# A minibinder against the UPF0102 protein DDZ06_04500

The starting design is a 64-residue helical minibinder that lies across a helix and neighboring loops of its target, the UPF0102 protein DDZ06_04500 from Candidatus Uhrbacteria. Nothing here is measured: structures and outcomes alike are computed predictions.

Target sequence: MAKWRQQKGKDGEVYTAEVLKKKGWKILVMGYRTPFGEIDLVCEDQEEIVFVEVKTRTSTEFGYPEEAVTPAKVRHMQKSAHWILQKEQWMDRHWRLDVVAIIIKVPGHYEHHHIFSIDTHGQSW

Starting binder: DREKFLRKIFPKAKSENQLRFLYSIAKEAVEDKEFKDFISEEIKKGKSILSKETLERIKEFLKR

The two are predicted to dock like this:
Amino acid sequence: MAKWRQQKGKDGEVYTAEVLKKKGWKILVMGYRTPFGEIDLVCEDQEEIVFVEVKTRTSTEFGYPEEAVTPAKVRHMQKSAHWILQKEQWMDRHWRLDVVAIIIKVPGHYEHHHIFSIDTHGQSW
Amino acid sequence: DREKFLRKIFPKAKSENQLRFLYSIAKEAVEDKEFKDFISEEIKKGKSILSKETLERIKEFLKR
């Protein structure tokens, strides 16, 4: 049971990475562990560092995109991003947090919804 | 004005992006206990780009 759920999550991350590559993004790291949690994808969109959380779901009719982005999730992502930016010495880079919701319609058939810039507090003046 | 305040607090920041980063981590350290504890340990080890004085100044600024 847990092994199969882990495989679906990994498949969602791989699918997301391929989608982003087709949009011209560079995938820098998959599964970046920090003291505050793991970031599913660390990417570069042009010259911006993008921290991506991938959420896999089986239904779209009962969930709203903004409901997948909770304040607690944003805080966990932000702490992890701060650590990564310092560790990698990317402190001069523009950066943001994104969420990609993967929707499994039937086995092997995925759709996605991309939520851009879920936290602007640390990047806005 | 936030930018003028932050440039006074972080006079050695070399770019606007670096200034924004420093503000972001200082704000997180003020607002989140787990991150505060982590940054406090980094300060004790001499590894942090922040100081206790800087965090106190940011905390005061955020009280609005």

Binder helices 2 and 3 cover the target helix running from Lys79 to Gln86, with helix 3 also reaching the target's Phe36. Binder Ser15 and Asn17 hydrogen-bond to target Asp92, while binder Arg2, Leu6, Leu19 and Arg20 gather around the target's terminal Trp125.

All changes are in the binder. Each mutant is built on and compared with the reference, the best design so far.

## Helix 2 and its neighbors

In p.Ser24Gly/p.Ile25Asn, both original residues touch target His82, serine by a hydrogen bond and isoleucine by packing. The predicted effect is negative, and no reliable binding mode emerges. Losing a hydroxyl and a hydrophobic group may loosen the hold on the histidine, and glycine may also weaken the helix.

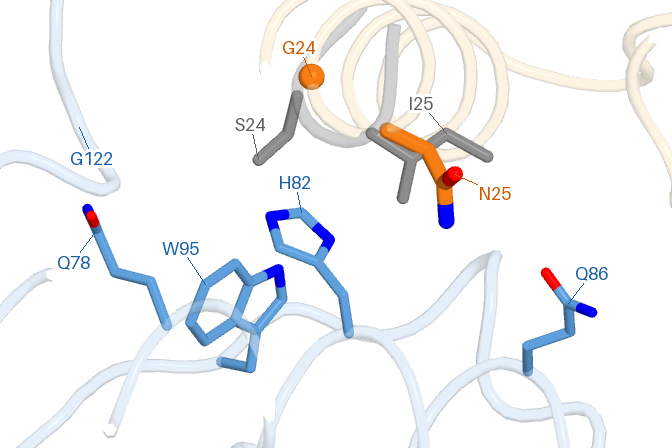
The p.Ser24Gly/p.Ile25Asn changes near target Gln78, His82 and Gln86, with old side chains gray, new ones orange and target residues blue. The close-ups each come from a single predicted structure, whose polar contacts are dashed; the description keeps to bonds found in a majority of the models.

The mutant p.Arg2Met/p.Ile25Asn pairs the same isoleucine change with replacement of an arginine that hydrogen-bonds to the backbone of target Ser124 and lies against Trp125. It is disfavored by the calculation, and its placement is uncertain. Methionine cannot donate that bond, though either change could be responsible.

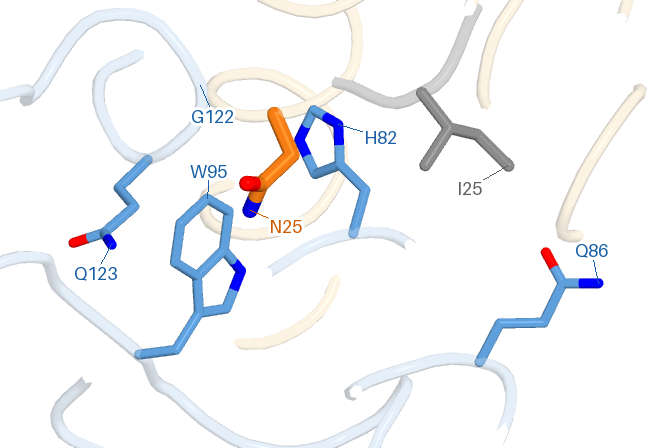
The p.Ile25Asn change near target His82 and Gln86, overlaid on the reference pose.

Binder Asp32, in the loop after helix 2, forms a salt bridge with target Lys79. Alone, p.Asp32Gln is inferior by the score. The binder has no dependable position, plausibly because a neutral amide cannot replace the charge pairing.

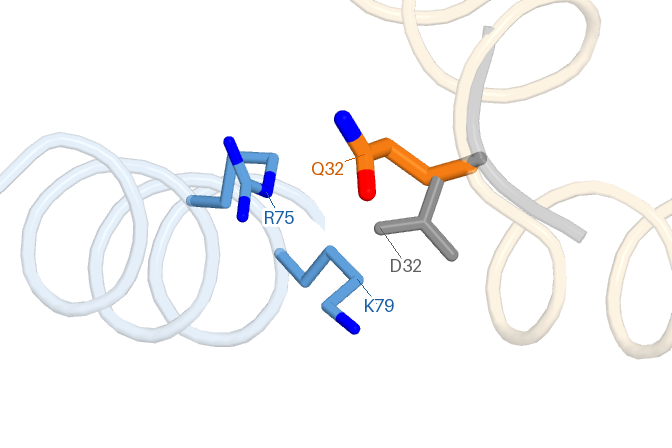
The p.Asp32Gln change near target Arg75 and Lys79, overlaid on the reference pose.

With p.Arg20Tyr/p.Glu34Asp, the changes fall on an arginine lying against target Trp125 and a glutamate that touches target Phe36 and pairs with Lys79. The calculation disfavors the mutant and cannot place it with confidence. A stiff ring may fit the tryptophan poorly, or the shorter acid may fall short of its partners.

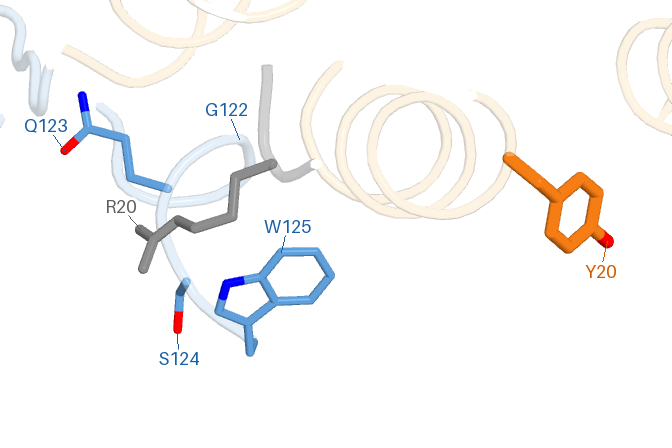
The p.Arg20Tyr change near target Ser124 and Trp125, overlaid on the reference pose.

The pair p.Asn17Tyr/p.Asp32Ser replaces the aspartate facing target Lys79 and an asparagine that hydrogen-bonds to target His94 and the Asp92 backbone. Its predicted effect is negative. The pose is unresolved; tyrosine may be too large for the asparagine's niche, and serine lacks the charge for a salt bridge.

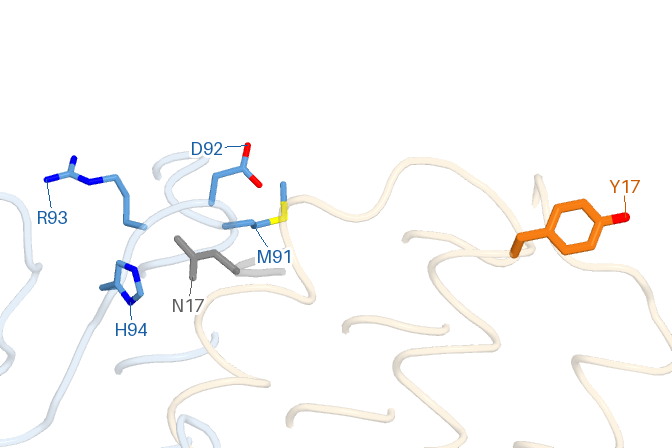
The p.Asn17Tyr change near target Asp92 and His94, overlaid on the reference pose.

In p.Ile9Glu/p.Ser24Glu, the isoleucine has no lasting target contact, while the serine bonds to target His82. The mutant proves inferior by the score, with no trustworthy docking. Glutamate could be too long at position 24, or its charge could disturb the binder's own packing at position 9.

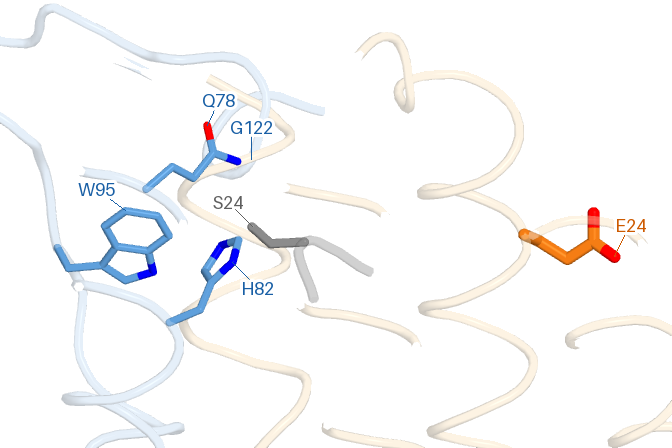
The p.Ser24Glu change near target His82 and Trp95, overlaid on the reference pose.

The changes p.Arg20Ile/p.Ile25Ala shorten side chains resting on target Trp125 and His82, respectively. They are disfavored by the calculation. No convincing complex appears, perhaps because less surface is available to cover the two rings.

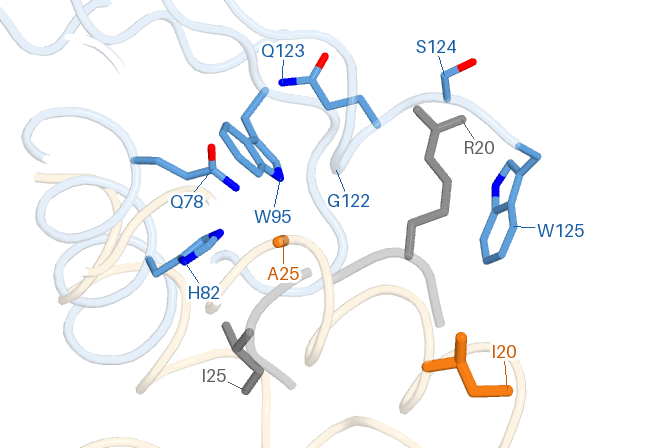
The p.Arg20Ile/p.Ile25Ala changes near target His82 and Trp125, overlaid on the reference pose.

## Around target Phe36 and Lys79

The mutant p.Asp32Tyr/p.Phe38Ile alters the partner of target Lys79 and a ring that contacts target Phe36 and Trp83. The predicted effect is negative, leaving the binding mode undefined. A charge and an aromatic face disappear together, so their contributions cannot be separated.

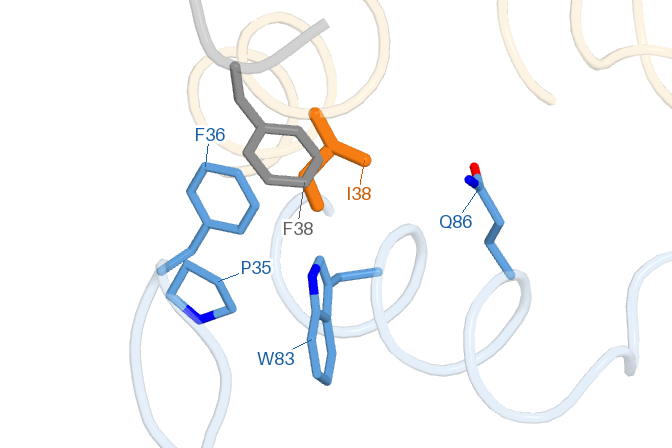
The p.Phe38Ile change near target Phe36 and Trp83, overlaid on the reference pose.

Binder Phe35 nestles among target Phe36, Lys79 and His82, and p.Phe35Trp enlarges it. This mutant is inferior by the score and lacks a reliable pose. The space probably suits a single ring better than a bulky indole.

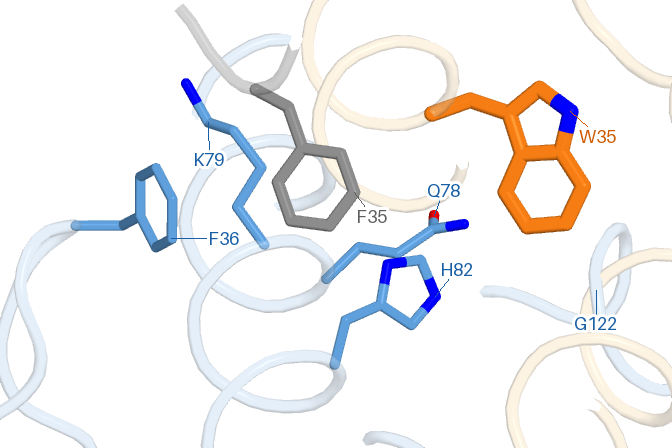
The p.Phe35Trp change near target Phe36, Lys79 and His82, overlaid on the reference pose.

In p.Asp32Glu/p.Ile49Trp, the acid paired with target Lys79 is lengthened, and an isoleucine that only grazes target Met91 is enlarged. The calculation disfavors the combination, again without a firm placement. Since the charge is retained, altered reach or the tryptophan's bulk may be the cause.

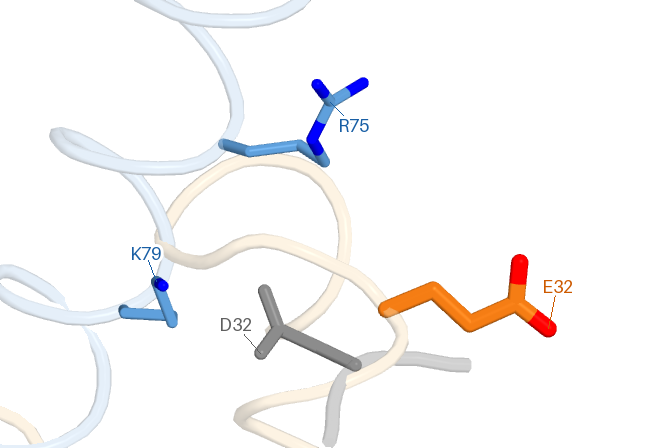
The p.Asp32Glu change near target Arg75 and Lys79, overlaid on the reference pose.

Binder Glu28 lies against target Lys79 and His82 without forming a salt bridge. For p.Glu28Met, the predicted effect is strongly positive, and the mutant becomes the reference. Methionine packs against target Gln78 and Lys79, while binder Ile25 and Phe35 lose touch with His82 and Arg2 loses its bond to Ser124. A flexible nonpolar chain probably suits the hydrocarbon stems of these polar target residues, and avoids the cost of partly burying a carboxylate.

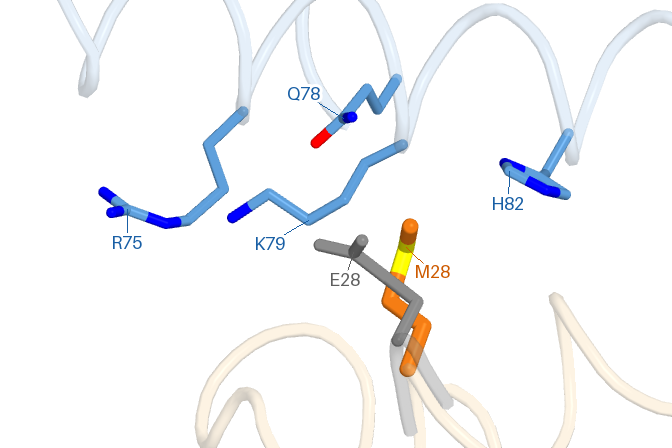
The p.Glu28Met change near target Gln78, Lys79 and His82.

## From target His82 to Met91

In p.Gln18His/p.Gly46Phe, the glutamine touches target Asp92, while the glycine in helix 4 makes no steady contact. The mutant is favored by the calculation and is carried forward as the reference. His18 rests on target Met91, with a hydrogen bond between their backbones, and Phe46 covers target Gln86. Binder Glu42 gains target Trp83, and the Arg2 bond and Ile25 packing return. Ser24 loses its hydrogen bond, and Glu34 loses both Phe36 and Lys79. The added packing may outweigh these losses, though neither change can be credited alone.

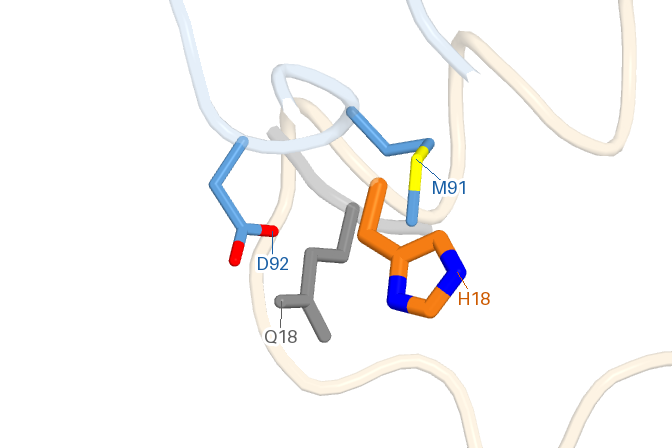
The p.Gln18His change near target Met91 and Asp92.

Binder Phe21 now spans target His82, Leu85, Gln86 and Met91. The change p.Phe21Leu is inferior by the score. Leucine keeps Leu85 and Met91 and reaches target Trp95, but gives up His82 and Gln86; binder Tyr23 also leaves Trp125. Binder Ser24 regains its bond to His82, and Ile25 and Lys45 pick up Gln86, yet these contacts apparently do not make up for the broad ring.

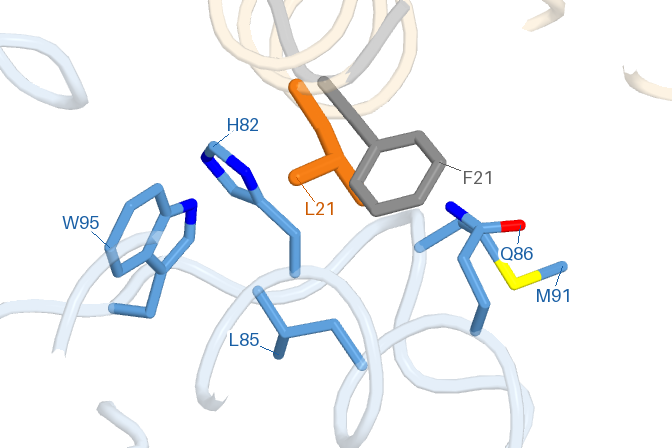
The p.Phe21Leu change near target His82, Leu85, Gln86, Met91 and Trp95.

The pair p.Leu19Glu/p.Glu42Tyr replaces a leucine against target Trp125 and a glutamate against target Trp83. The predicted effect is strongly negative, and no credible pose remains. A charge within the packing around Trp125 is a plausible cause, as is crowding of Trp83 by tyrosine.

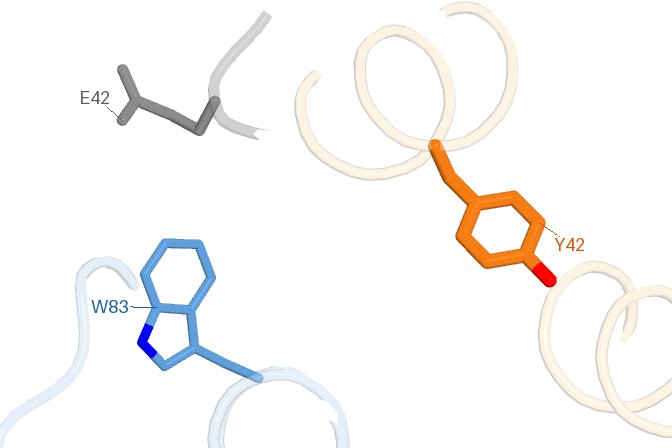
The p.Glu42Tyr change near target Trp83, overlaid on the reference pose.

In p.Lys12Gly/p.Ser24Asn, the loop lysine has no persistent target contact, and the serine touches target His82 without bonding to it. This mutant is superior by the score and becomes the reference. Asn24 both packs against His82 and hydrogen-bonds to it, and binder Arg2 gains a bond to the Trp125 backbone. The amide may have just the reach required, although Gly12, still making no steady contact, could help by relaxing its loop.

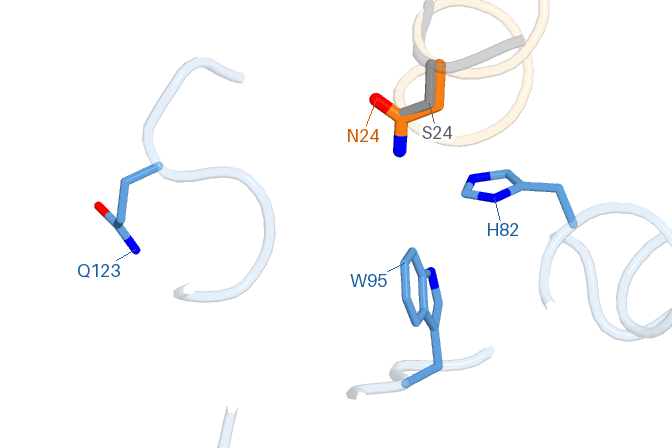
The p.Ser24Asn change near target His82 and Trp95.

The change p.Phe46Gln replaces the ring lying over target Gln86. It is strongly disfavored by the calculation. Gln46 finds no steady partner, the bond from binder Asn24 to His82 breaks, and Phe38 leaves Trp83. New contacts from binder Ile39 to Trp83 and Glu42 to target Lys87 do not compensate. The ring therefore seems to help seat the neighboring interface as well as cover Gln86.

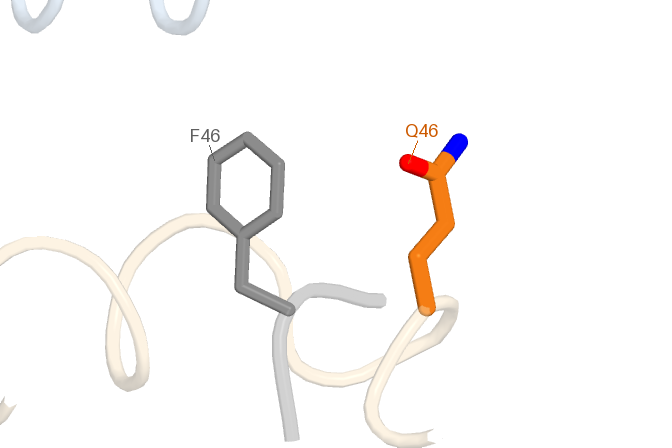
The p.Phe46Gln change, with the old binder overlaid on the new pose and no target residue close enough to be drawn.

## The whole interface

The best design carries p.Lys12Gly/p.Gln18His/p.Ser24Asn/p.Glu28Met/p.Gly46Phe. It is far superior to the start by the score, and its interface is predicted with confidence.

Final binder: DREKFLRKIFPGAKSENHLRFLYNIAKMAVEDKEFKDFISEEIKKFKSILSKETLERIKEFLKR

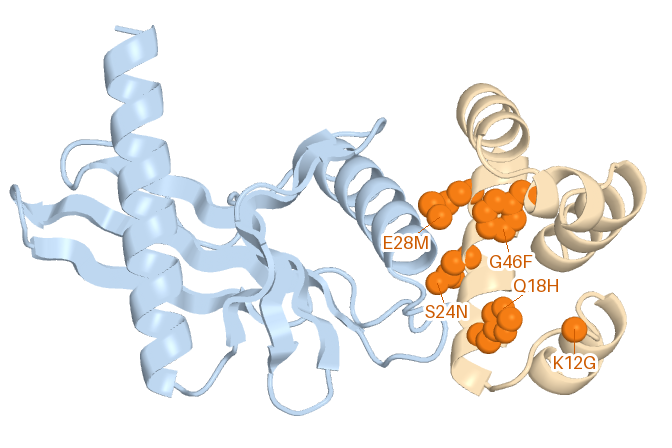
The final complex, with the target pale blue, the binder pale orange and side chains differing from the start as orange spheres.

The predictions favor broad nonpolar coverage of the target helix. Single changes give the clearest evidence: methionine at binder position 28 against Gln78 and Lys79, and phenylalanine at 21 over Leu85 and Met91, at 35 beside Phe36, and at 46 over Gln86. They also favor Asp32 opposite Lys79, whereas the Glu34 salt bridge appears dispensable.

Support for other binder positions comes from paired changes and is less certain. The favored pattern has a short amide at 24 and isoleucine at 25 against target His82, Phe38 against Phe36 and Trp83, and Asn17 and His18 bonding to the backbone of the Met91–Asp92 loop. Binder Arg2, Leu19 and Arg20 remain around target Trp125.

The calculations argue against a smaller side chain at 21, a larger ring at 35, a neutral amide at 32 and polar replacements for the nonpolar residues at 28 and 46. More tentatively, they discourage acids at 19 and 24.